# Tuning a minibinder against a pentapeptide repeat protein

Our target is a pentapeptide repeat-containing protein from Candidatus Saccharibacteria.

Target sequence: MRATNKITAAIRANDLPTYQRERYPAIQEGEFVRFTDEDLHGVDFDQFVMGFFVFQNCNLDDAKHIYGQPIYFTNSSVRNVDFRGVKAIIEAEDCDFRGMKYDEETQFVYGSGKLATRSRFINCKLDDETRDFLRQQGAEIN

Starting binder: DRLETIKIFLAEVILYYKKASYYFKLLIEAIDEGDIDETKAAGDLLANALVLLKKSIKNLVNYIKQ

Here is the predicted structure of the unmutated complex.
């Protein structure tokens, strides 16, 4: 079983020691944890500190508390994701974010002007109102 | 064993401590240069890193108490 399958199972079981153990090599060496072709739908990261995660061709529909600096997505479904109360840097390309939930605490851009750190949603599916929200924050869209 | 697991939790604390220290350095430099935009950016990033550090410490402490 891949380490990322064990990480997903640990999150679903609320098993923080296993989550940390399976991530330890990546944490120790500063490497990315790469989820490829995995089903993480409905996963709640609330108790789990995230770092250096890449999701490639994954299903994260209905996920919650995806936060970190940064979190990478490619070719992934992230529908109905709950970003309410979440502060994160998202680097996404070719993903589906339709149905995204957000509120006044949701933050994807840090600072202003040329030097701001901005989340990127490149070639992503987004509802029109979500596009307006991201644009008003100063995120990159396409 | 438990000691090895504690080291694993501690590694994550150290990771976010280092990130916070880096953003604090950037904040000081931005203030010294009088760059208001960069000061706000560094301050926001530092605040977020401190949230992550706090969560990682809480997780370590809770594990030790078990």
């Amino acid at each position: 079983m891949r380490a990322t399958n064990k990480i997903t199972a640990a999150i679903r079981a609320n098993d923080l020691p296993t989550y940390q153990r399976e991530r330890y090599p990546a944490i120790q060496e500063g490497e990315f944890v790469r989820f490829t072709d995995e089903d993480l739908h409905g996963v709640d990261f609330d108790q789990f500190v995230m770092g250096f995660f890449v999701f490639q061709n994954c299903n994260l529909d209905d996920a919650k508390h995806i936060y970190g600096q940064p979190i990478y997505f490619t070719n992934s479904s992230v529908r109905n994701v709950d970003f309410r109360g979440v502060k994160a840097i998202i680097e996404a390309e070719d993903c589906d974010f339709r149905g995204m939930k957000y509120d006044e605490e949701t933050q994807f851009v840090y600072g202003s002007g040329k030097l701001a750190t901005r989340s990127r949603f490149i070639n992503c599916k987004l509802d029109d109102e979500t596009r307006d929200f991201l644009r008003q924050q100063g995120a990159e869209i396409n | 064993d438990r000691l090895e697991t504690i080291k694993i939790f501690l590694a994550e604390v150290i990771l976010y401590y280092k990130k916070a220290s880096y953003y604090f350095k950037l904040l000081i430099e931005a203030i010294d240069e009088g760059d208001i935009d960069e000061t706000k950016a560094a301050g926001d990033l530092l605040a977020n890193a401190l949230v992550l550090l706090k969560k990682s410490i809480k997780n370590l402490v809770n594990y030790i108490k078990q």

All the structures here are models, and every effect on binding is an estimate that no experiment has checked.

## E12Q and E38D

We begin with E12Q and E38D, which together are predicted to boost binding. The starting binder cannot be placed reliably on the target, but this variant can. On binder helix 1, Q12 hydrogen-bonds to target R23 and rests against target V49. On helix 2, D38 hydrogen-bonds to the backbone of target K114 and L115 and forms a salt bridge with that lysine. Either edit could be responsible, and both enter the template, the design we build on.

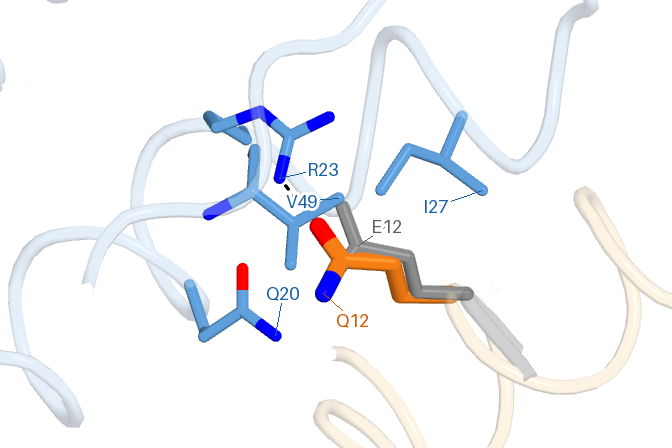
Binder edit E12Q, with the old side chain gray, the new one orange, and target Q20, R23, I27 and V49 blue. These views use one predicted model apiece and draw its polar contacts as dashes; some don't hold up in repeat predictions, and the text doesn't count them.

## N48A and A49D

With N48A and A49D, predicted affinity increases. Binder N48 lies against target Q69 and Y110, whereas alanine only grazes them, and the new aspartate just reaches Q69. Elsewhere, binder Y16 gains a hydrogen bond to target R23, while binder K19 and L52 meet target F52 and Y67, respectively. Perhaps the pair lets the helices settle better. We keep both edits.

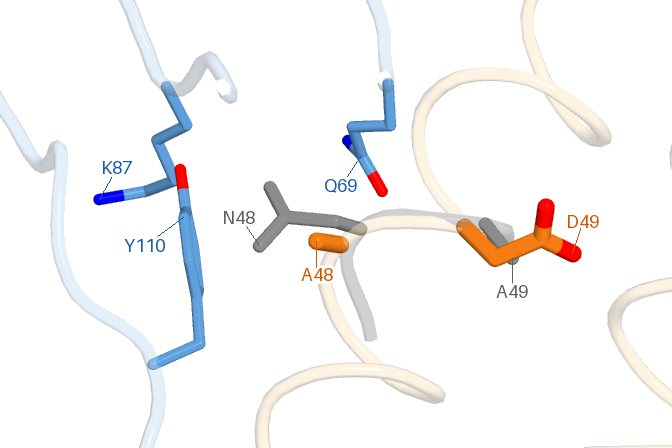
Binder edits N48A and A49D beside target Q69, K87 and Y110.

## D38F

Next is D38F, which is expected to make a far weaker binder. In the template, the aspartate hydrogen-bonds to the backbone of target K114 and L115; with phenylalanine, no dependable binding mode emerges. A bulky ring cannot replace those bonds, so this end of the binder probably loses an anchor.

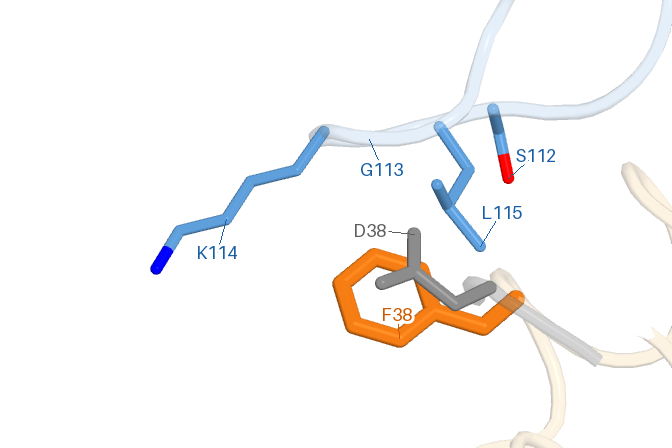
Binder edit D38F at the target loop from S112 to L115.

## A41G

A41G is predicted to diminish binding. The alanine nestles against target G111 and L115, which glycine merely brushes, and binder Y16 and K19 lose contacts on the other helix. Glycine both removes a methyl group and tends to loosen helices, and either effect could matter. Alanine stays.

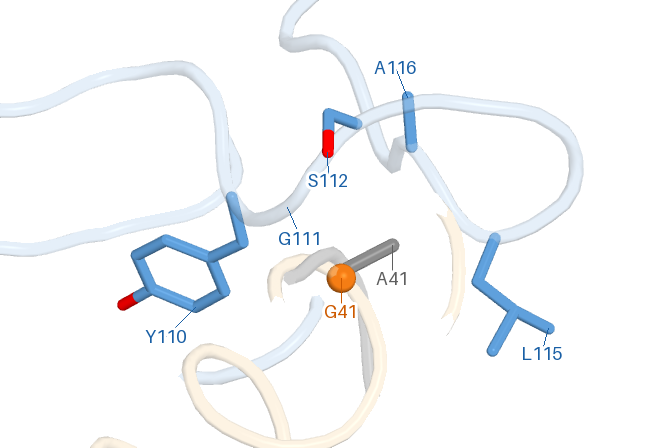
Binder edit A41G among target Y110, G111, S112 and L115.

## F9Y

Now we add a hydroxyl with F9Y, and predicted affinity increases. Phenylalanine touches target L16, P17 and Q20, while tyrosine keeps only Q20 in this model. Binder A48 gains contact with target K87, but binder Q12 loses its hydrogen bond to target R23. These contacts do not readily explain the improvement. F9Y joins the template.

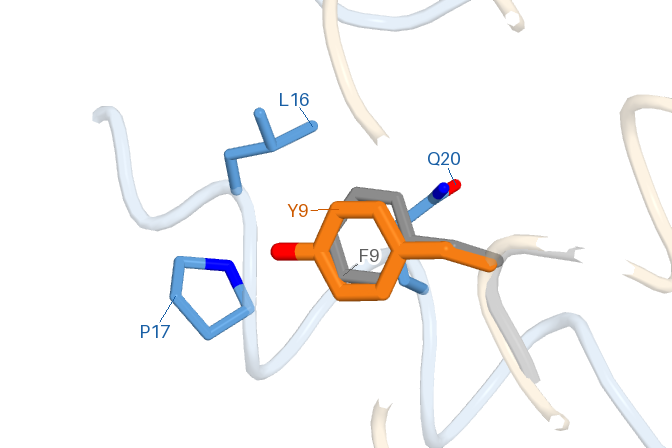
Binder edit F9Y near target L16, P17 and Q20.

## S56Y

S56Y sharply decreases predicted affinity. The serine only skims target V49, yet with tyrosine the binder no longer has a trustworthy position. A likely reading is that there is little room here for a large ring, so we retain serine.

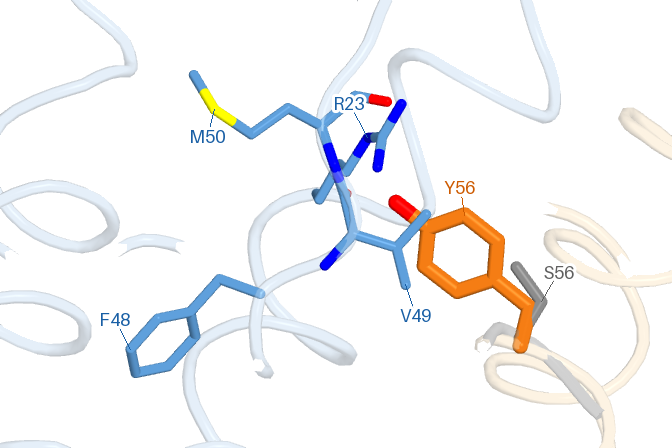
Binder edit S56Y, laid onto the template's pose, with target R23, F48, V49 and M50.

## D44N

The D44N variant is expected to be a weaker binder. Both side chains lean on target Y110, but nearby binder A48 loses its backbone hydrogen bond to target Q69 and its contact with target K87. Removing the charge may shift how this stretch of helix sits. The template keeps aspartate.

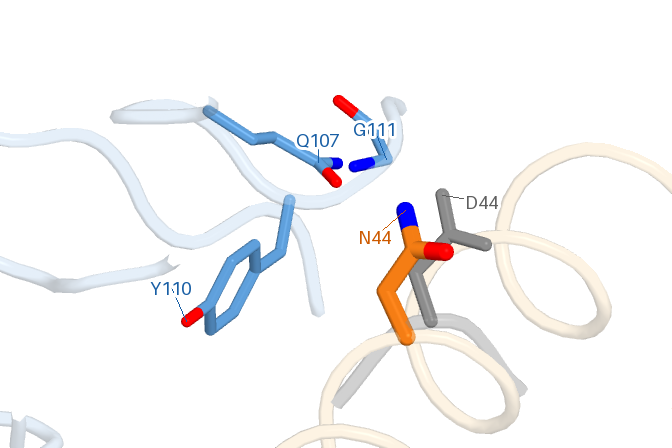
Binder edit D44N alongside target Q107, Y110 and G111.

## T5D

With T5D, predicted affinity is essentially unchanged. Threonine has no lasting contact with the target, and aspartate adds a salt bridge to target R21. Exposed charge pairs often gain little over their interactions with water, which may be the case here. We do not carry it forward.

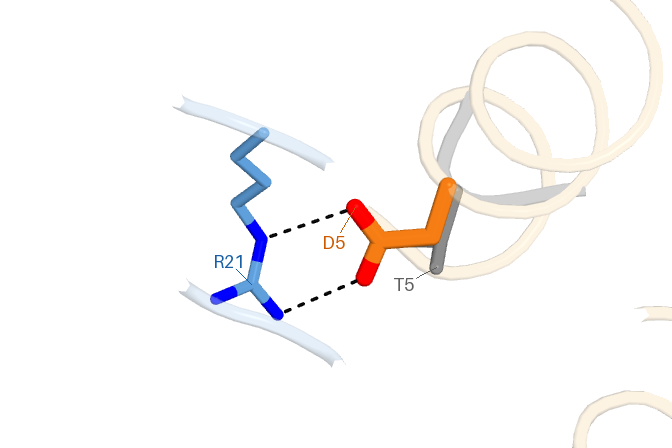
Binder edit T5D and target R21.

## A11M

A11M is predicted to diminish binding greatly. Methionine touches target Y24 just as alanine does, but binder Q12 and L15 both come away from target I27, and binder Y16 loses its bond to target R23. The longer side chain plausibly props this part of helix 1 off the surface. Alanine remains.

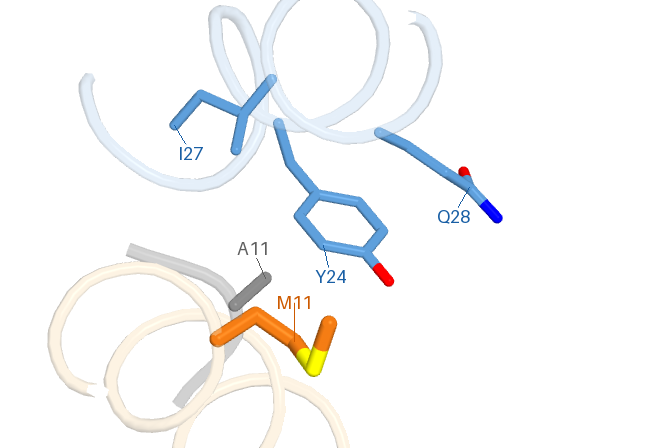
Binder edit A11M with target Y24, I27 and Q28.

## Y23K and L52Q

When we combine Y23K and L52Q, predicted affinity decreases. Binder position 23 makes no consistent target contact either way. Glutamine at 52 preserves leucine's contacts with target V49 and Y67 and adds a hydrogen bond to the backbone of target M50, yet binder L15, Y16 and L26 lose contacts. A polar group may be costly in this greasy spot, though we cannot separate the edits. Neither is kept.

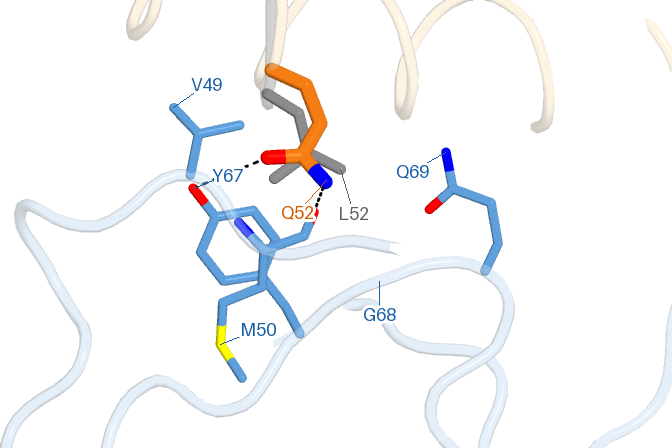
Binder edit L52Q amid target V49, M50, Y67 and Q69.

## Y16Q and L45V

Y16Q with L45V is expected to give a much weaker binder. The tyrosine hydrogen-bonds to target R23 and the backbone of target M50 while covering target V49; glutamine manages only a faint touch on V49. Valine holds on to target Y110 but loses leucine's contact with target T117. Both replacements may simply be too short, and we set them aside.

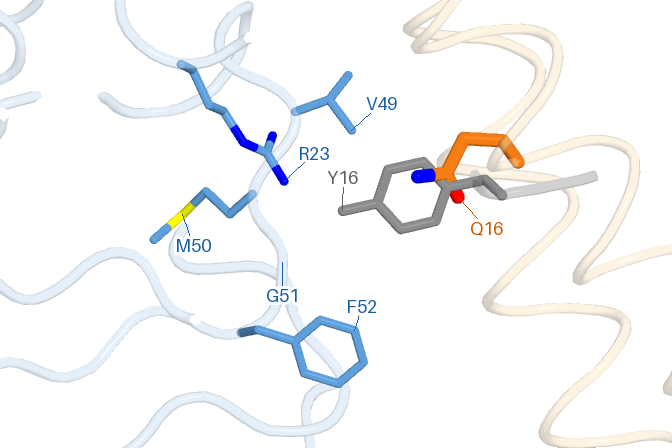
Binder edit Y16Q facing target R23, V49, M50 and F52.

## I8F and Y9N

Predicted affinity decreases steeply with I8F and Y9N. In the template, binder I8 fits against target Q20, R21 and Y24, and binder Y9 also meets Q20. The variant has no credible docked arrangement. Crowding at position 8, loss of the ring at 9, or both could be the cause. The template stands.

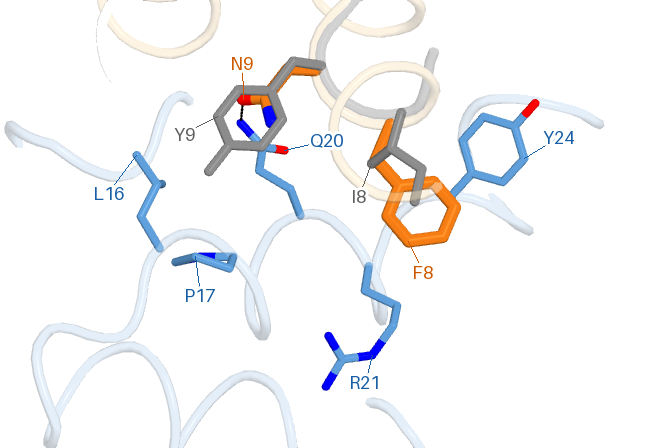
Binder edits I8F and Y9N beside target L16, P17, Q20, R21 and Y24.

## K19Y and L26V

Together, K19Y and L26V are predicted to diminish binding. Tyrosine still contacts target F52 but lacks lysine's hydrogen bond to the backbone of target Q69. Valine falls short of target L115, which leucine reaches. Each edit gives something up, so the cost could lie with either, and we keep neither.

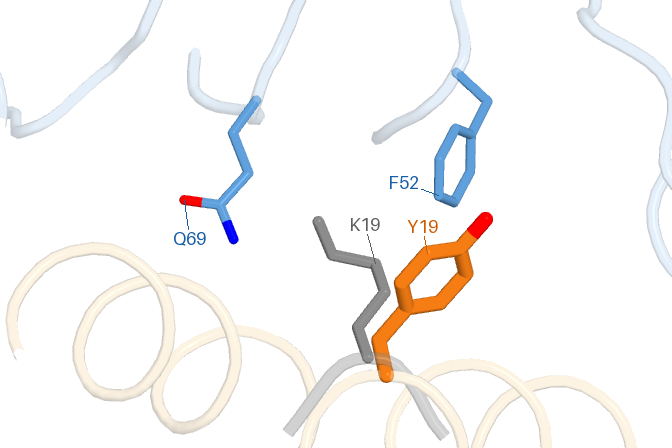
Binder edit K19Y with target F52 and Q69.

## Y16M

Taken alone, Y16M is expected to yield a weaker binder. Methionine maintains contact with target V49 but forfeits the hydrogen bonds to target R23 and the M50 backbone. This suggests that tyrosine's hydroxyl contributes beyond simple hydrophobic bulk. Tyrosine stays.

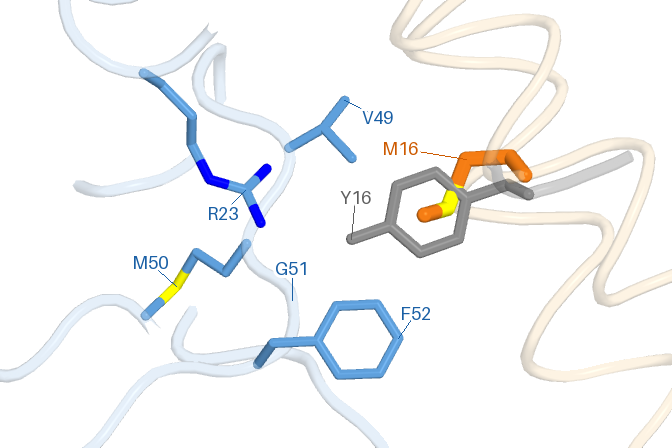
Binder edit Y16M near target R23, V49, M50 and F52.

## L15K

For L15K, predicted affinity decreases. Lysine lies against target I27 and F52, as leucine does, and hydrogen bonds come and go elsewhere. The likely penalty is placing a charge beside these nonpolar side chains, so similar contacts need not mean equally favorable chemistry. We retain leucine.

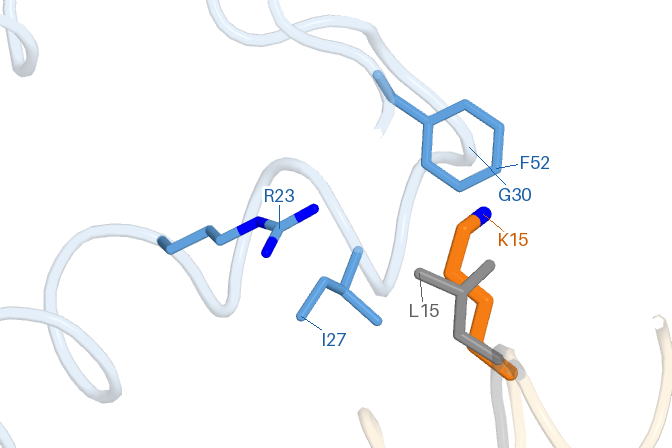
Binder edit L15K among target R23, I27, G30 and F52.

## L45H

L45H is predicted to boost binding. Histidine preserves leucine's contacts with target Y110 and T117 and adds a hydrogen bond to T117. Next door, binder D44 gains hydrogen bonds to target Q107 and the backbone of target G111. A ring with polar nitrogens seems well matched to this partly aromatic, partly polar loop. The edit enters the template.

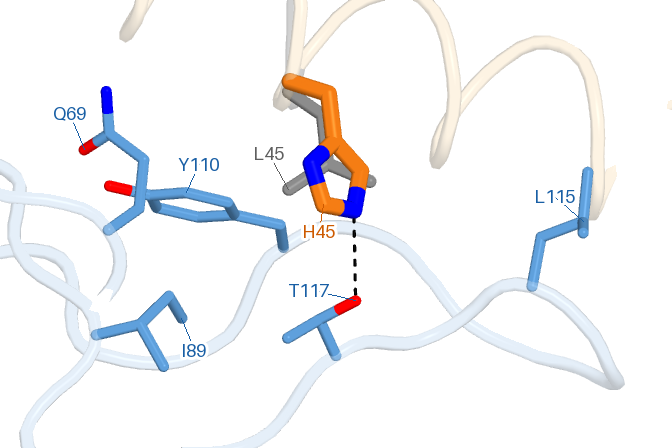
Binder edit L45H with target Q69, Y110, L115 and T117.

## Q12E and D49S

The variant carrying Q12E and D49S is expected to be a weaker binder. Glutamate keeps glutamine's contacts with target Q20, I27 and V49 and adds a salt bridge to target R23, while serine preserves the hydrogen bond to target Q69. However, binder Y16 loses its bond to that arginine, and binder L15 leaves target I27 and F52. The new charge pair may disturb its neighbors, although the serine could also contribute. Both edits are dropped.

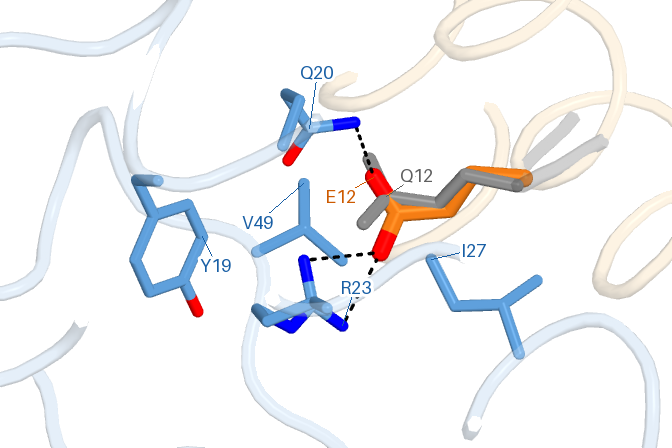
Binder edit Q12E beside target Q20, R23, I27 and V49.

## Q12W and D44K

Q12W plus D44K is predicted to diminish binding severely. In the template, binder Q12 hydrogen-bonds to target Q20, and binder D44 to target Q107 and the G111 backbone. After the edits, the binder's placement becomes uncertain. Tryptophan's bulk or the reversed charge could each disrupt those bonds, and we adopt neither.

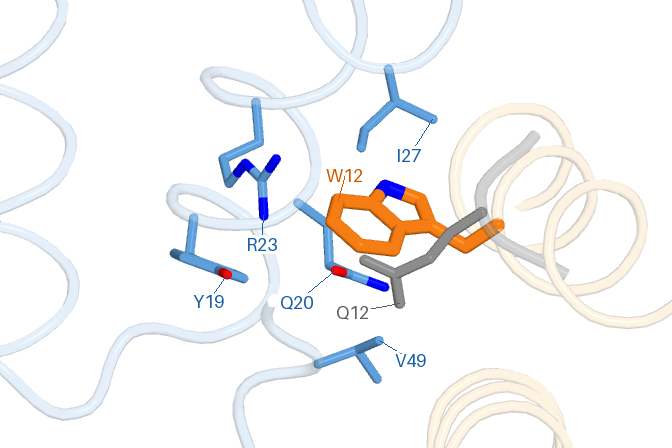
Binder edit Q12W amid target Q20, R23, I27 and V49.

## L52Y

With L52Y, predicted affinity decreases. Leucine spans target V49 and Y67, whereas tyrosine contacts only Y67. Binder Q12 and L15 also lose their hold on target I27, suggesting that the larger ring shifts the neighboring helix. Leucine remains in the template.

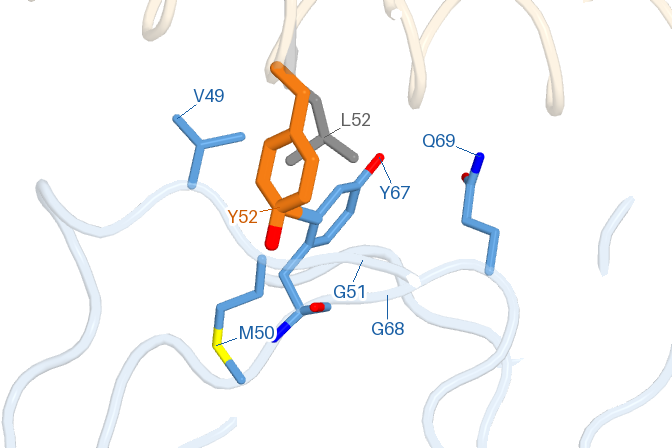
Binder edit L52Y near target V49, M50, Y67 and Q69.

## The design with F9Y, E12Q, E38D, L45H, N48A and A49D

The best design of the series carries these six edits and is expected to be a far stronger binder than the start.

Final binder: DRLETIKIYLAQVILYYKKASYYFKLLIEAIDEGDIDDTKAAGDHLAADLVLLKKSIKNLVNYIKQ

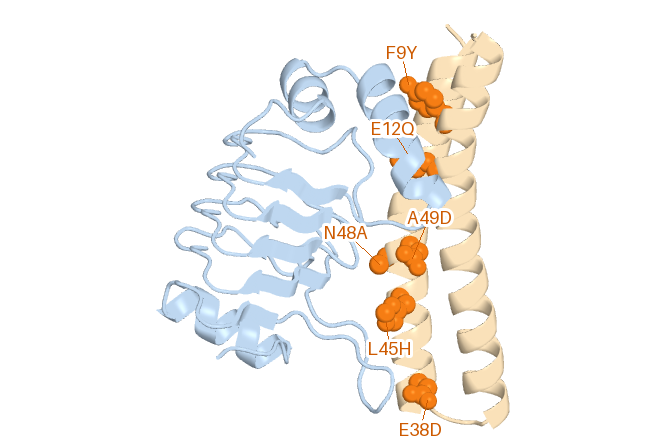
The whole final complex, with the target pale blue, the binder pale orange, and side chains that differ from the start as orange spheres.

So what does this target want? On binder helix 1, the predictions favor isoleucine at 8, tyrosine at 9 and a small alanine at 11, facing the target's helical stretch from L16 to Y24. They favor neutral glutamine at 12, leucine at 15 against target I27 and F52, and lysine at 19, also against F52. Tyrosine at 16 combines hydrophobic contact with hydrogen bonds to target R23 and the M50 backbone.

On binder helix 2, the models prefer aspartates at 38 and 44, alanine at 41 and histidine at 45, all engaging the target loop from Q107 to T117. Alanine at 48 and aspartate at 49 are favored as a pair, and leucine suits 52, against target V49 and Y67. Binder K55 and N59 extend the modeled interface to target D46 and Q47, though no variant tests them.

The predictions argue against large side chains at binder positions 11 and 56, an aromatic ring at 38 or 52, glycine at 41, lysine at 15, and giving up the tyrosine at 16 or the negative charge at 44. Preferences at 8, 12 and 19 are less certain because they rest on paired edits. Above all, an extra hydrogen bond or salt bridge does not by itself raise predicted affinity, so judge each edit by what happens across both helices.